Fitting an antibody to molybdenum cofactor biosynthesis protein B

The surface this antibody covers includes the end of a helix, an acidic loop, a largely hydrophobic strand and a stretch near the N terminus. It belongs to molybdenum cofactor biosynthesis protein B from Pseudomonadota. None of these binders has been made or tested, and all structures and binding effects are predictions.

Target: MAIDESRQFKPINIALLTVSDTRGPDEDTSGDLLAARIEAAGHKLADRAILRDDADLITAKLNEWIENPDVDAVISTGGPG

Starting antibody Fv: VH: QVQLVQSGAEVKKPGSSVKVSCKASGGSISNNRVSWVRQAPGQGLEWMGWIIPKKGKTNYAQKFQGRVIITADESSNTAYMELNSLKSEDTAVYYCAKIGFAVIDIPEASFFLKQYIWGQGTMVTVSS VL: DIVLTQTPLSLPVSLGDQASISCRSSQSLLDSNGNSYLHWYLQKPGQSPKLLIYKGYINASGVPDRFSGSGSGTDFTLKISRVEAEDLGVYFCSQYDYDSTWTFGAGTKLELK

Predicted structure:
Amino acid sequence: MAIDESRQFKPINIALLTVSDTRGPDEDTSGDLLAARIEAAGHKLADRAILRDDADLITAKLNEWIENPDVDAVISTGGPG
Amino acid sequence: QVQLVQSGAEVKKPGSSVKVSCKASGGSISNNRVSWVRQAPGQGLEWMGWIIPKKGKTNYAQKFQGRVIITADESSNTAYMELNSLKSEDTAVYYCAKIGFAVIDIPEASFFLKQYIWGQGTMVTVSS
Amino acid sequence: DIVLTQTPLSLPVSLGDQASISCRSSQSLLDSNGNSYLHWYLQKPGQSPKLLIYKGYINASGVPDRFSGSGSGTDFTLKISRVEAEDLGVYFCSQYDYDSTWTFGAGTKLELK
């Protein structure tokens, strides 16, 4: 078994937020693409949410993730689907 | 983006108290830690404590327990740090900082790294 | 209680030098991924501290590639491959999210010889 000792990989925990007024989980192509890219990069998808463009809902989700020490970053995507 | 603007410099006599304000814009302070950190001239950073305003939950560093009171007013989006029984060694710049997500530029998506966002600092001078 | 010990406390350099700053934690700061709840800040004179490195290796926004972090658990290093004038200031290691506290090292002043 060959190990690439020239590279030190350390995953982080990434939460994914899709902002869309019209799309559900079955129609979130942009989110699916980003989730796949997160996993392909060797990072962990810590959580995933699809929320309509409502500031209160989005803020509540971000506040939950901010205080979770197991969430390092958020990636968001949105707009017309 | 969240920005934190602190109240202006103060000169205080020993034995008095100081209350420094930290007003946020571009985001609410209510749901996440707002921390206070001080730095005496030429010295390092000392964490004083934090508050989660909506929960009314505070956590104070042991060194400051009993002398520091951290509060918040959600309606004005402002956090406060009050330090009592001031001594000359309390002369320092006092910073507020709020935990949050800040943008890292990615063209096809917004990437936000968790970090503290800092106020500009408030100089408090304690002298006779 | 977590203690972060930085060495050196003062690091005189010439522009273009490589610089290396060490931080040691009294406790392991490992997260579940093998990263650590250890961050690096740069404070320039008259300014608030700014995040430089997140969890020991991730450069924050706008931080050039000449800055790199390494280490895990208890021993951490910040390297600057070629020091520029804008890099002068005080470097702090710091921990949060490991426990309910926020801890800082004493700082390393990067200054011209």

Binder residues carry H: for the heavy chain or L: for the light chain, and target residues have no prefix. Numbering runs sequentially along each chain. Every candidate is built from, and compared with, the template, which is the best design so far.

Problem: What happens with K to Q at position H:114 in CDR-H3, together with N to R at position L:33 in CDR-L1?

Solution: Computed binding goes down sharply. In the template, H:K114 hydrogen bonds to the backbone of I66, N68, V71 and D72, while L:N33 bonds to P11, N13 and K44. The candidate cannot be placed reliably, so its contacts are unknown. Lysine's charge plausibly suits the carbonyls at the helix end, but either mutation could be responsible.

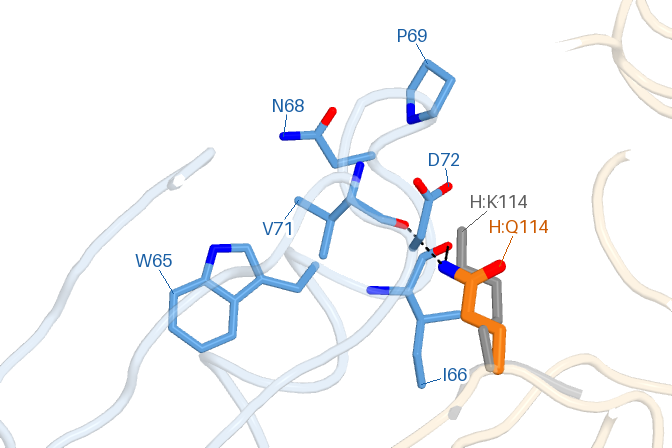
K to Q at position H:114 near I66, N68, V71 and D72, with the old side chain gray, the new one orange and target residues blue. Here and below, any dashes link polar atoms that lie close in one sampled model; the discussion ignores those that don't recur across predictions.

Problem: How does CDR-H3 respond to A to V at position H:109 plus S to T at position H:110?

Solution: Predicted affinity is about the same, so the template stays. Valine only grazes L34 and I75 through T77, where alanine has no lasting contact. Threonine keeps serine's backbone hydrogen bond to S76, and L:N33 loses its bond to P11.

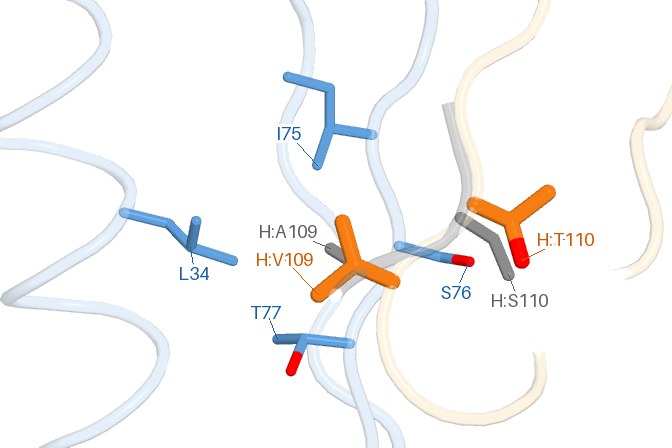
A to V at position H:109 and S to T at position H:110, with L34, I75, S76 and T77.

Problem: What is the effect of Y to F at position L:57 in CDR-L2?

Solution: The prediction is roughly a tie. Removing the hydroxyl costs a hydrogen bond to the K10 backbone, and L:G71 also releases K10. The ring still rests on K10 and now reaches I12, which may compensate.

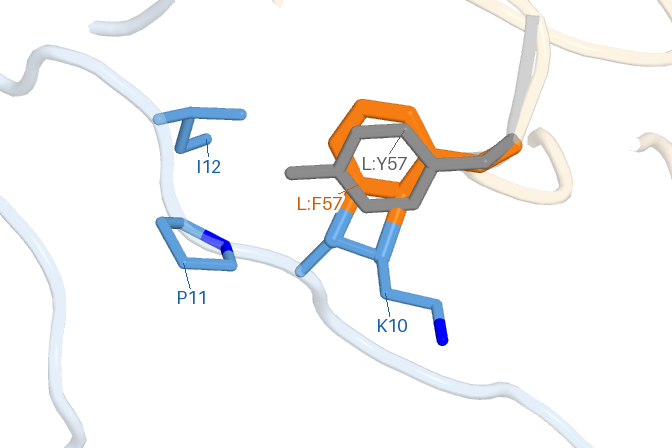
Y to F at position L:57 near K10, P11 and I12, with the old binder overlaid on the new pose.

Problem: What follows from S to Q at position H:110, with N to G at position L:35 in CDR-L1?

Solution: Computed binding hardly moves. Glutamine preserves the backbone bond to S76. Glycine gives up asparagine's contacts with K10 and P11, and nearby light-chain bonds to them vanish, while L:S32 gains one to D70. This polar network appears partly exchangeable.

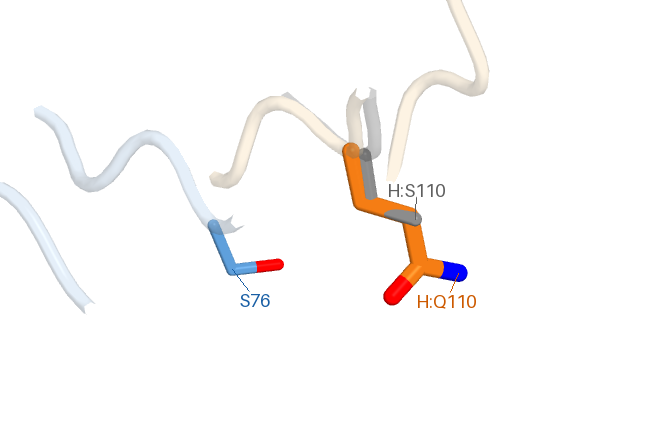
S to Q at position H:110 beside S76.

Problem: What about S to Y at position H:110?

Solution: It scores about level with the template and is not kept. The ring lies against G79 to no evident benefit, and the S76 bond persists.

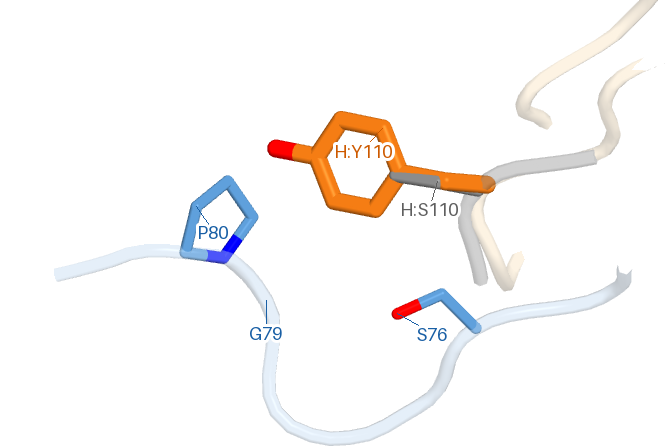
S to Y at position H:110, with S76, G79 and P80.

Problem: How does S to T at position H:110 fare alone?

Solution: Predicted affinity is essentially unchanged, although L:G71 loses its bond to K10. The S76 bond survives, as expected of an interaction between main-chain atoms that both amino acids share.

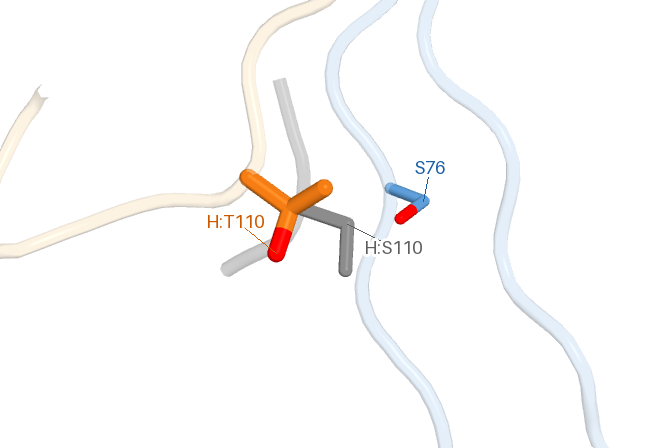
S to T at position H:110 beside S76.

Problem: Where do I to L at position H:52 in CDR-H2 and Y to I at framework position L:54 lead?

Solution: The candidate comes out behind in the prediction. H:I52 only brushes E67, and leucine makes no steady contact. L:Y54 presses against D72 and hydrogen bonds to it, whereas isoleucine does neither. Losing that donor seems the likelier cause, though the mutations are not separated and other contacts shift too.

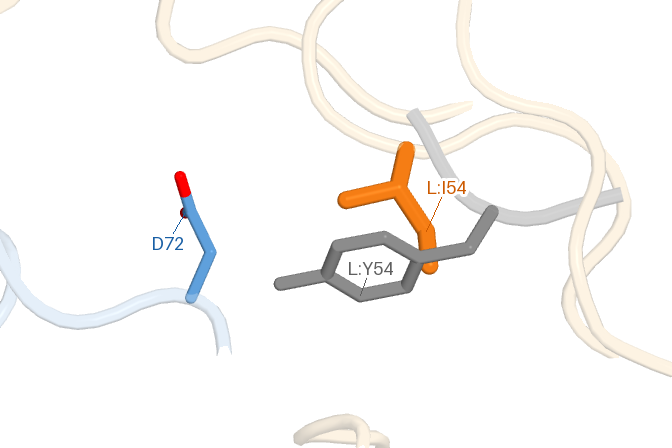
Y to I at position L:54 beside D72.

Problem: What does I to K at position H:99, in CDR-H3, do?

Solution: Computed binding goes up, and this becomes the template. Lysine's long hydrocarbon stem packs against I66, as isoleucine does, and H:K114 gains a hydrogen bond to the W65 backbone. A positive charge may also suit the neighboring E67, although no new salt bridge appears.

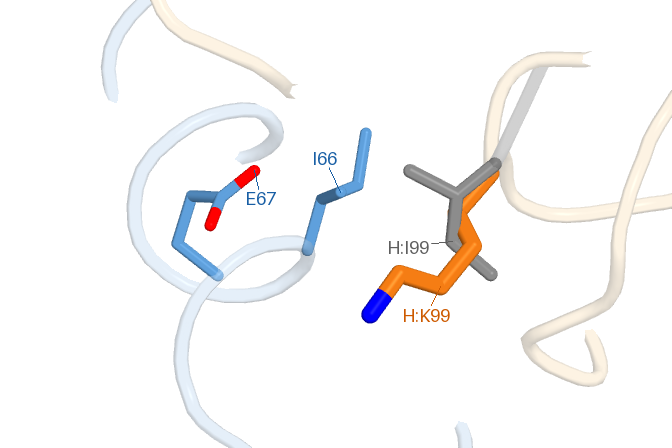
I to K at position H:99, with I66 and E67.

Problem: How do A to D at position H:102 and F to M at position H:112, both in CDR-H3, turn out?

Solution: Predicted affinity increases, and both are carried forward. Neither residue at H:102 holds a target contact. Methionine keeps phenylalanine's packing and backbone bond with V74 and also reaches L62, perhaps because a flexible chain fits better between helix and strand. Meanwhile H:E108 gains a backbone bond to T77, and H:F101 leaves W65 and A73. The credit belongs to the pair.

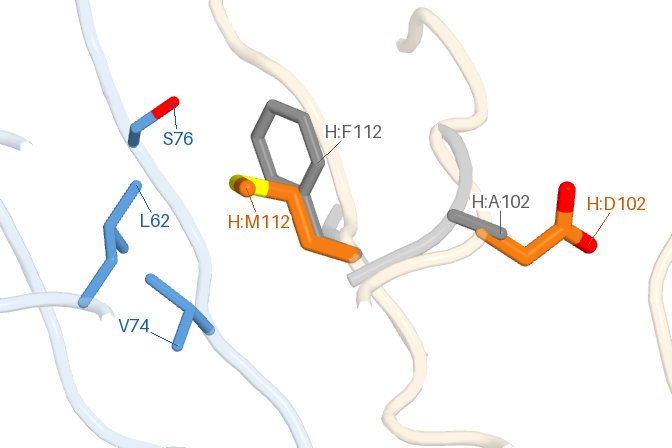
F to M at position H:112 and A to D at position H:102, with L62, V74 and S76.

Problem: On this template, what comes of S to Y at position H:110?

Solution: It comes out ahead in the prediction and joins the template. Tyrosine makes the same S76 backbone bond, while its neighbor H:A109 now settles against L34. Since this mutation is neutral in the starting design, its benefit probably depends on how the altered loop sits.

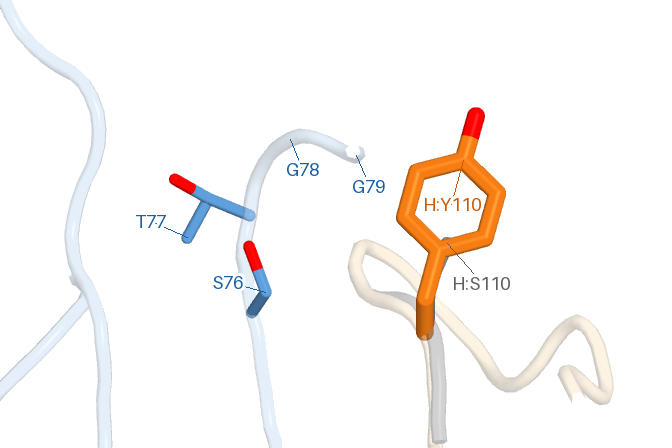
S to Y at position H:110, with S76 through G79.

Problem: What results from N to R at position H:32 in CDR-H1 and Y to K at position L:37 in CDR-L1?

Solution: The candidate scores below the template. Arginine still bonds to N63 but lacks asparagine's packing on I66 and hydrogen bond to E67, suggesting that the compact amide fits this helix better. Lysine loses tyrosine's faint touch on P69 and D70, and L:D97 leaves P69, so either mutation may contribute.

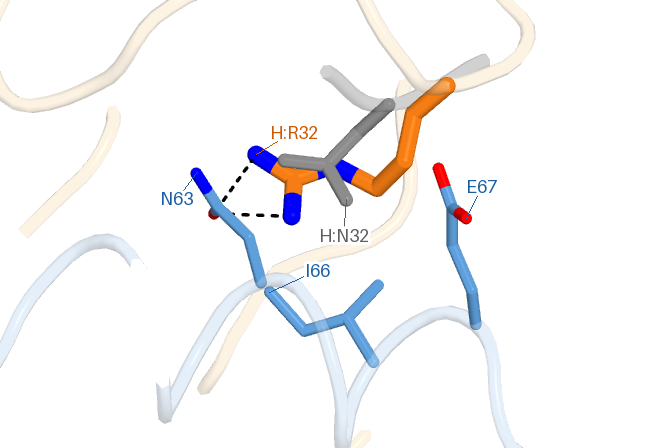
N to R at position H:32, with N63, I66 and E67.

Problem: How does the light chain take N to D at position L:35 with K to R at position L:55?

Solution: Computed binding goes down. Arginine retains lysine's salt bridge to D72. Aspartate, whose side chain cannot donate a hydrogen bond, loses the bond to the P11 backbone and only skims K10. Yet the glycine candidate loses these contacts without penalty, so the accompanying loss of H:N32's bonds to N63 and E67 may matter more.

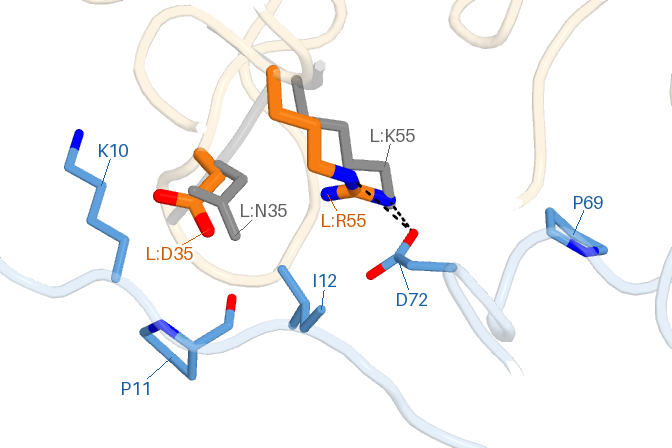
N to D at position L:35 and K to R at position L:55, with K10, P11 and D72.

Problem: What happens with M to F at position H:112 and Y to N at position L:57?

Solution: Predicted affinity decreases steeply. Phenylalanine keeps the V74 backbone bond but lacks methionine's packing against L62 and V74, and H:K99 slips off I66. In this template L:Y57 lies against R7 and K10 and bonds to the Q8 backbone, whereas the shorter asparagine scarcely reaches that stretch. Lost packing at both sites probably adds up.

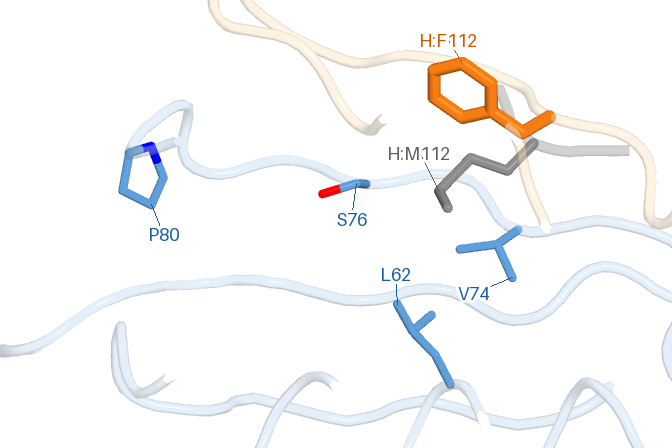
M to F at position H:112, with L62, V74, S76 and P80.

Problem: What is the outcome of F to S at position H:111, in CDR-H3?

Solution: The candidate comes out far behind in the prediction. Phenylalanine covers A73 and I75, while small, polar serine makes only glancing contact with V74 and I75. H:K114 also loses its W65 bond. Because this mutation stands alone, it strongly suggests that covering the hydrophobic strand matters.

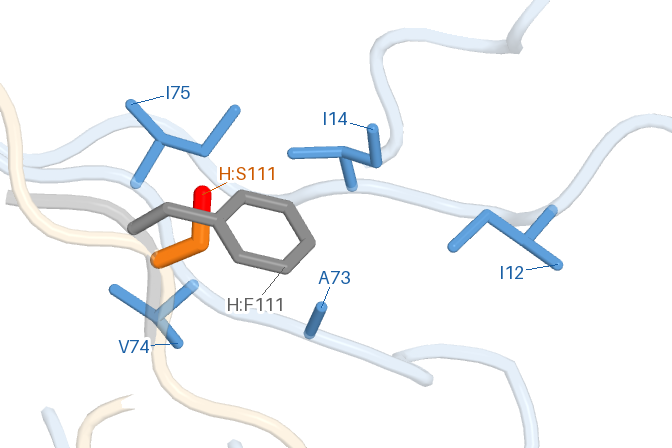
F to S at position H:111, with I12, I14 and A73 through I75.

Problem: How does Y to F at position L:57 fare on the current template?

Solution: Computed binding stays about level, and tyrosine remains. Phenylalanine trades the R7 contact and Q8 bond for I12 while staying on K10. Both comparisons suggest that the hydroxyl is dispensable.

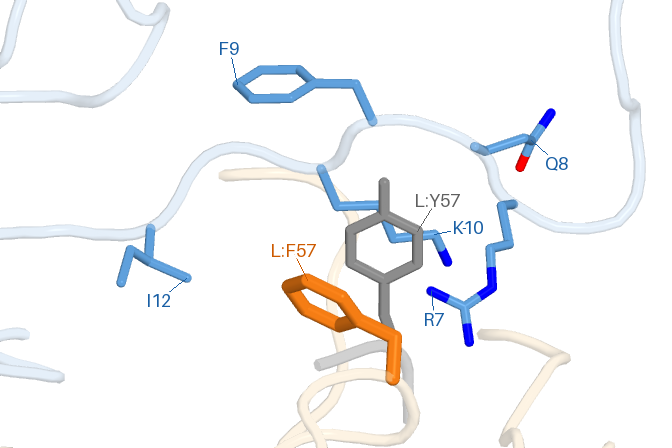
Y to F at position L:57, with R7, Q8, K10 and I12.

Problem: What does Y to T at position H:110 bring?

Solution: Predicted affinity decreases. The S76 backbone bond holds, but H:A109 loses the L34 contact that arrives with tyrosine. This supports the inference that tyrosine helps position this version of the loop.

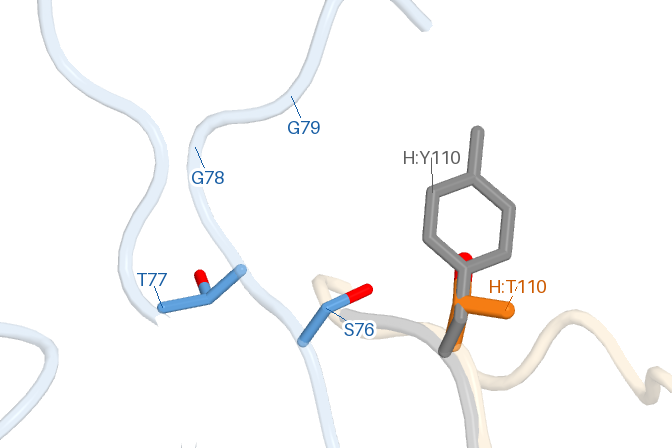
Y to T at position H:110, with S76 through G79.

Problem: What follows from A to P at position H:109, with D to R at position L:97 in CDR-L3?

Solution: The candidate scores below the template. Proline keeps alanine's L34 contact and adds I75, but arginine loses aspartate's contact with P69. H:K99 also leaves I66, and H:M112 leaves L62. Proline's rigidity may displace the loop, though the charge reversal could equally be responsible.

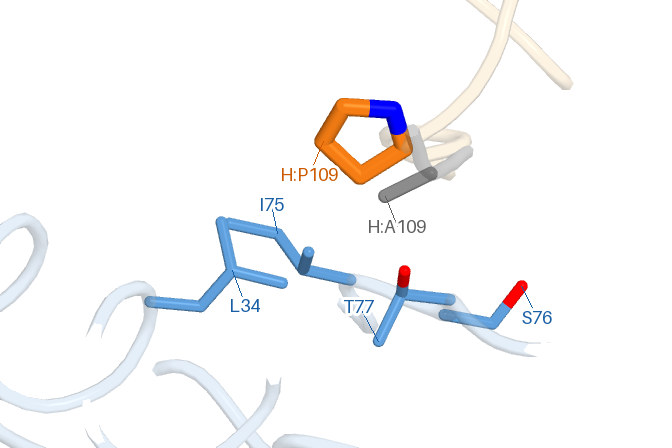
A to P at position H:109, with L34, I75, S76 and T77.

The best design carries I to K at position H:99, A to D at position H:102, S to Y at position H:110 and F to M at position H:112. Its interface is modelled with confidence, and its computed binding is far above that of the start.

Final design: VH: QVQLVQSGAEVKKPGSSVKVSCKASGGSISNNRVSWVRQAPGQGLEWMGWIIPKKGKTNYAQKFQGRVIITADESSNTAYMELNSLKSEDTAVYYCAKKGFDVIDIPEAYFMLKQYIWGQGTMVTVSS VL: DIVLTQTPLSLPVSLGDQASISCRSSQSLLDSNGNSYLHWYLQKPGQSPKLLIYKGYINASGVPDRFSGSGSGTDFTLKISRVEAEDLGVYFCSQYDYDSTWTFGAGTKLELK

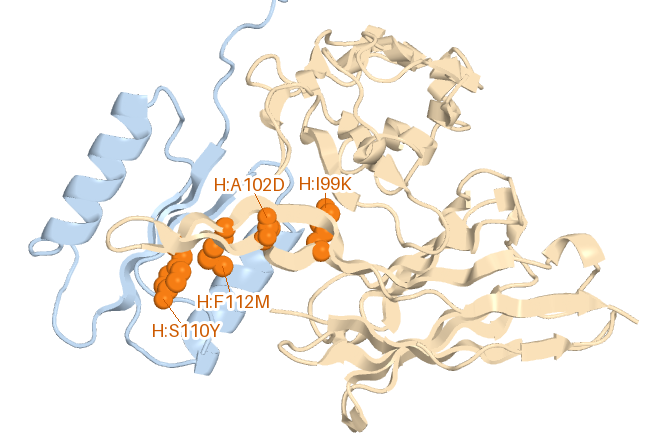
The whole final complex, with the target pale blue, the binder pale orange and side chains that differ from the start as orange spheres.

The predictions favor a CDR-H3 that pairs with the target's strand and adjoining loop, through backbone bonds from H:110, H:112 and H:114 to S76, V74 and D72. Along it they favor a large hydrophobic side chain at H:111 and, once the other mutations are present, tyrosine at H:110. Lysine is preferred at H:99, and flexible methionine at H:112 in company with H:D102. H:F101 adds nonpolar cover over L62, I66 and V74, while H:K114 supplies hydrogen bonds at the helix end.

Around that core, the favored design keeps compact H:N32 on the helix, positive H:R33 at E67, the donor L:Y54 and positive L:K55 at D72, and an aromatic ring at L:57. The clearest thing to avoid is a small polar residue at H:111. The predictions also discourage replacing H:K114 or L:Y54, shrinking L:57, and placing arginine at H:32, L:33 or L:97, although each of those warnings comes from a paired mutation.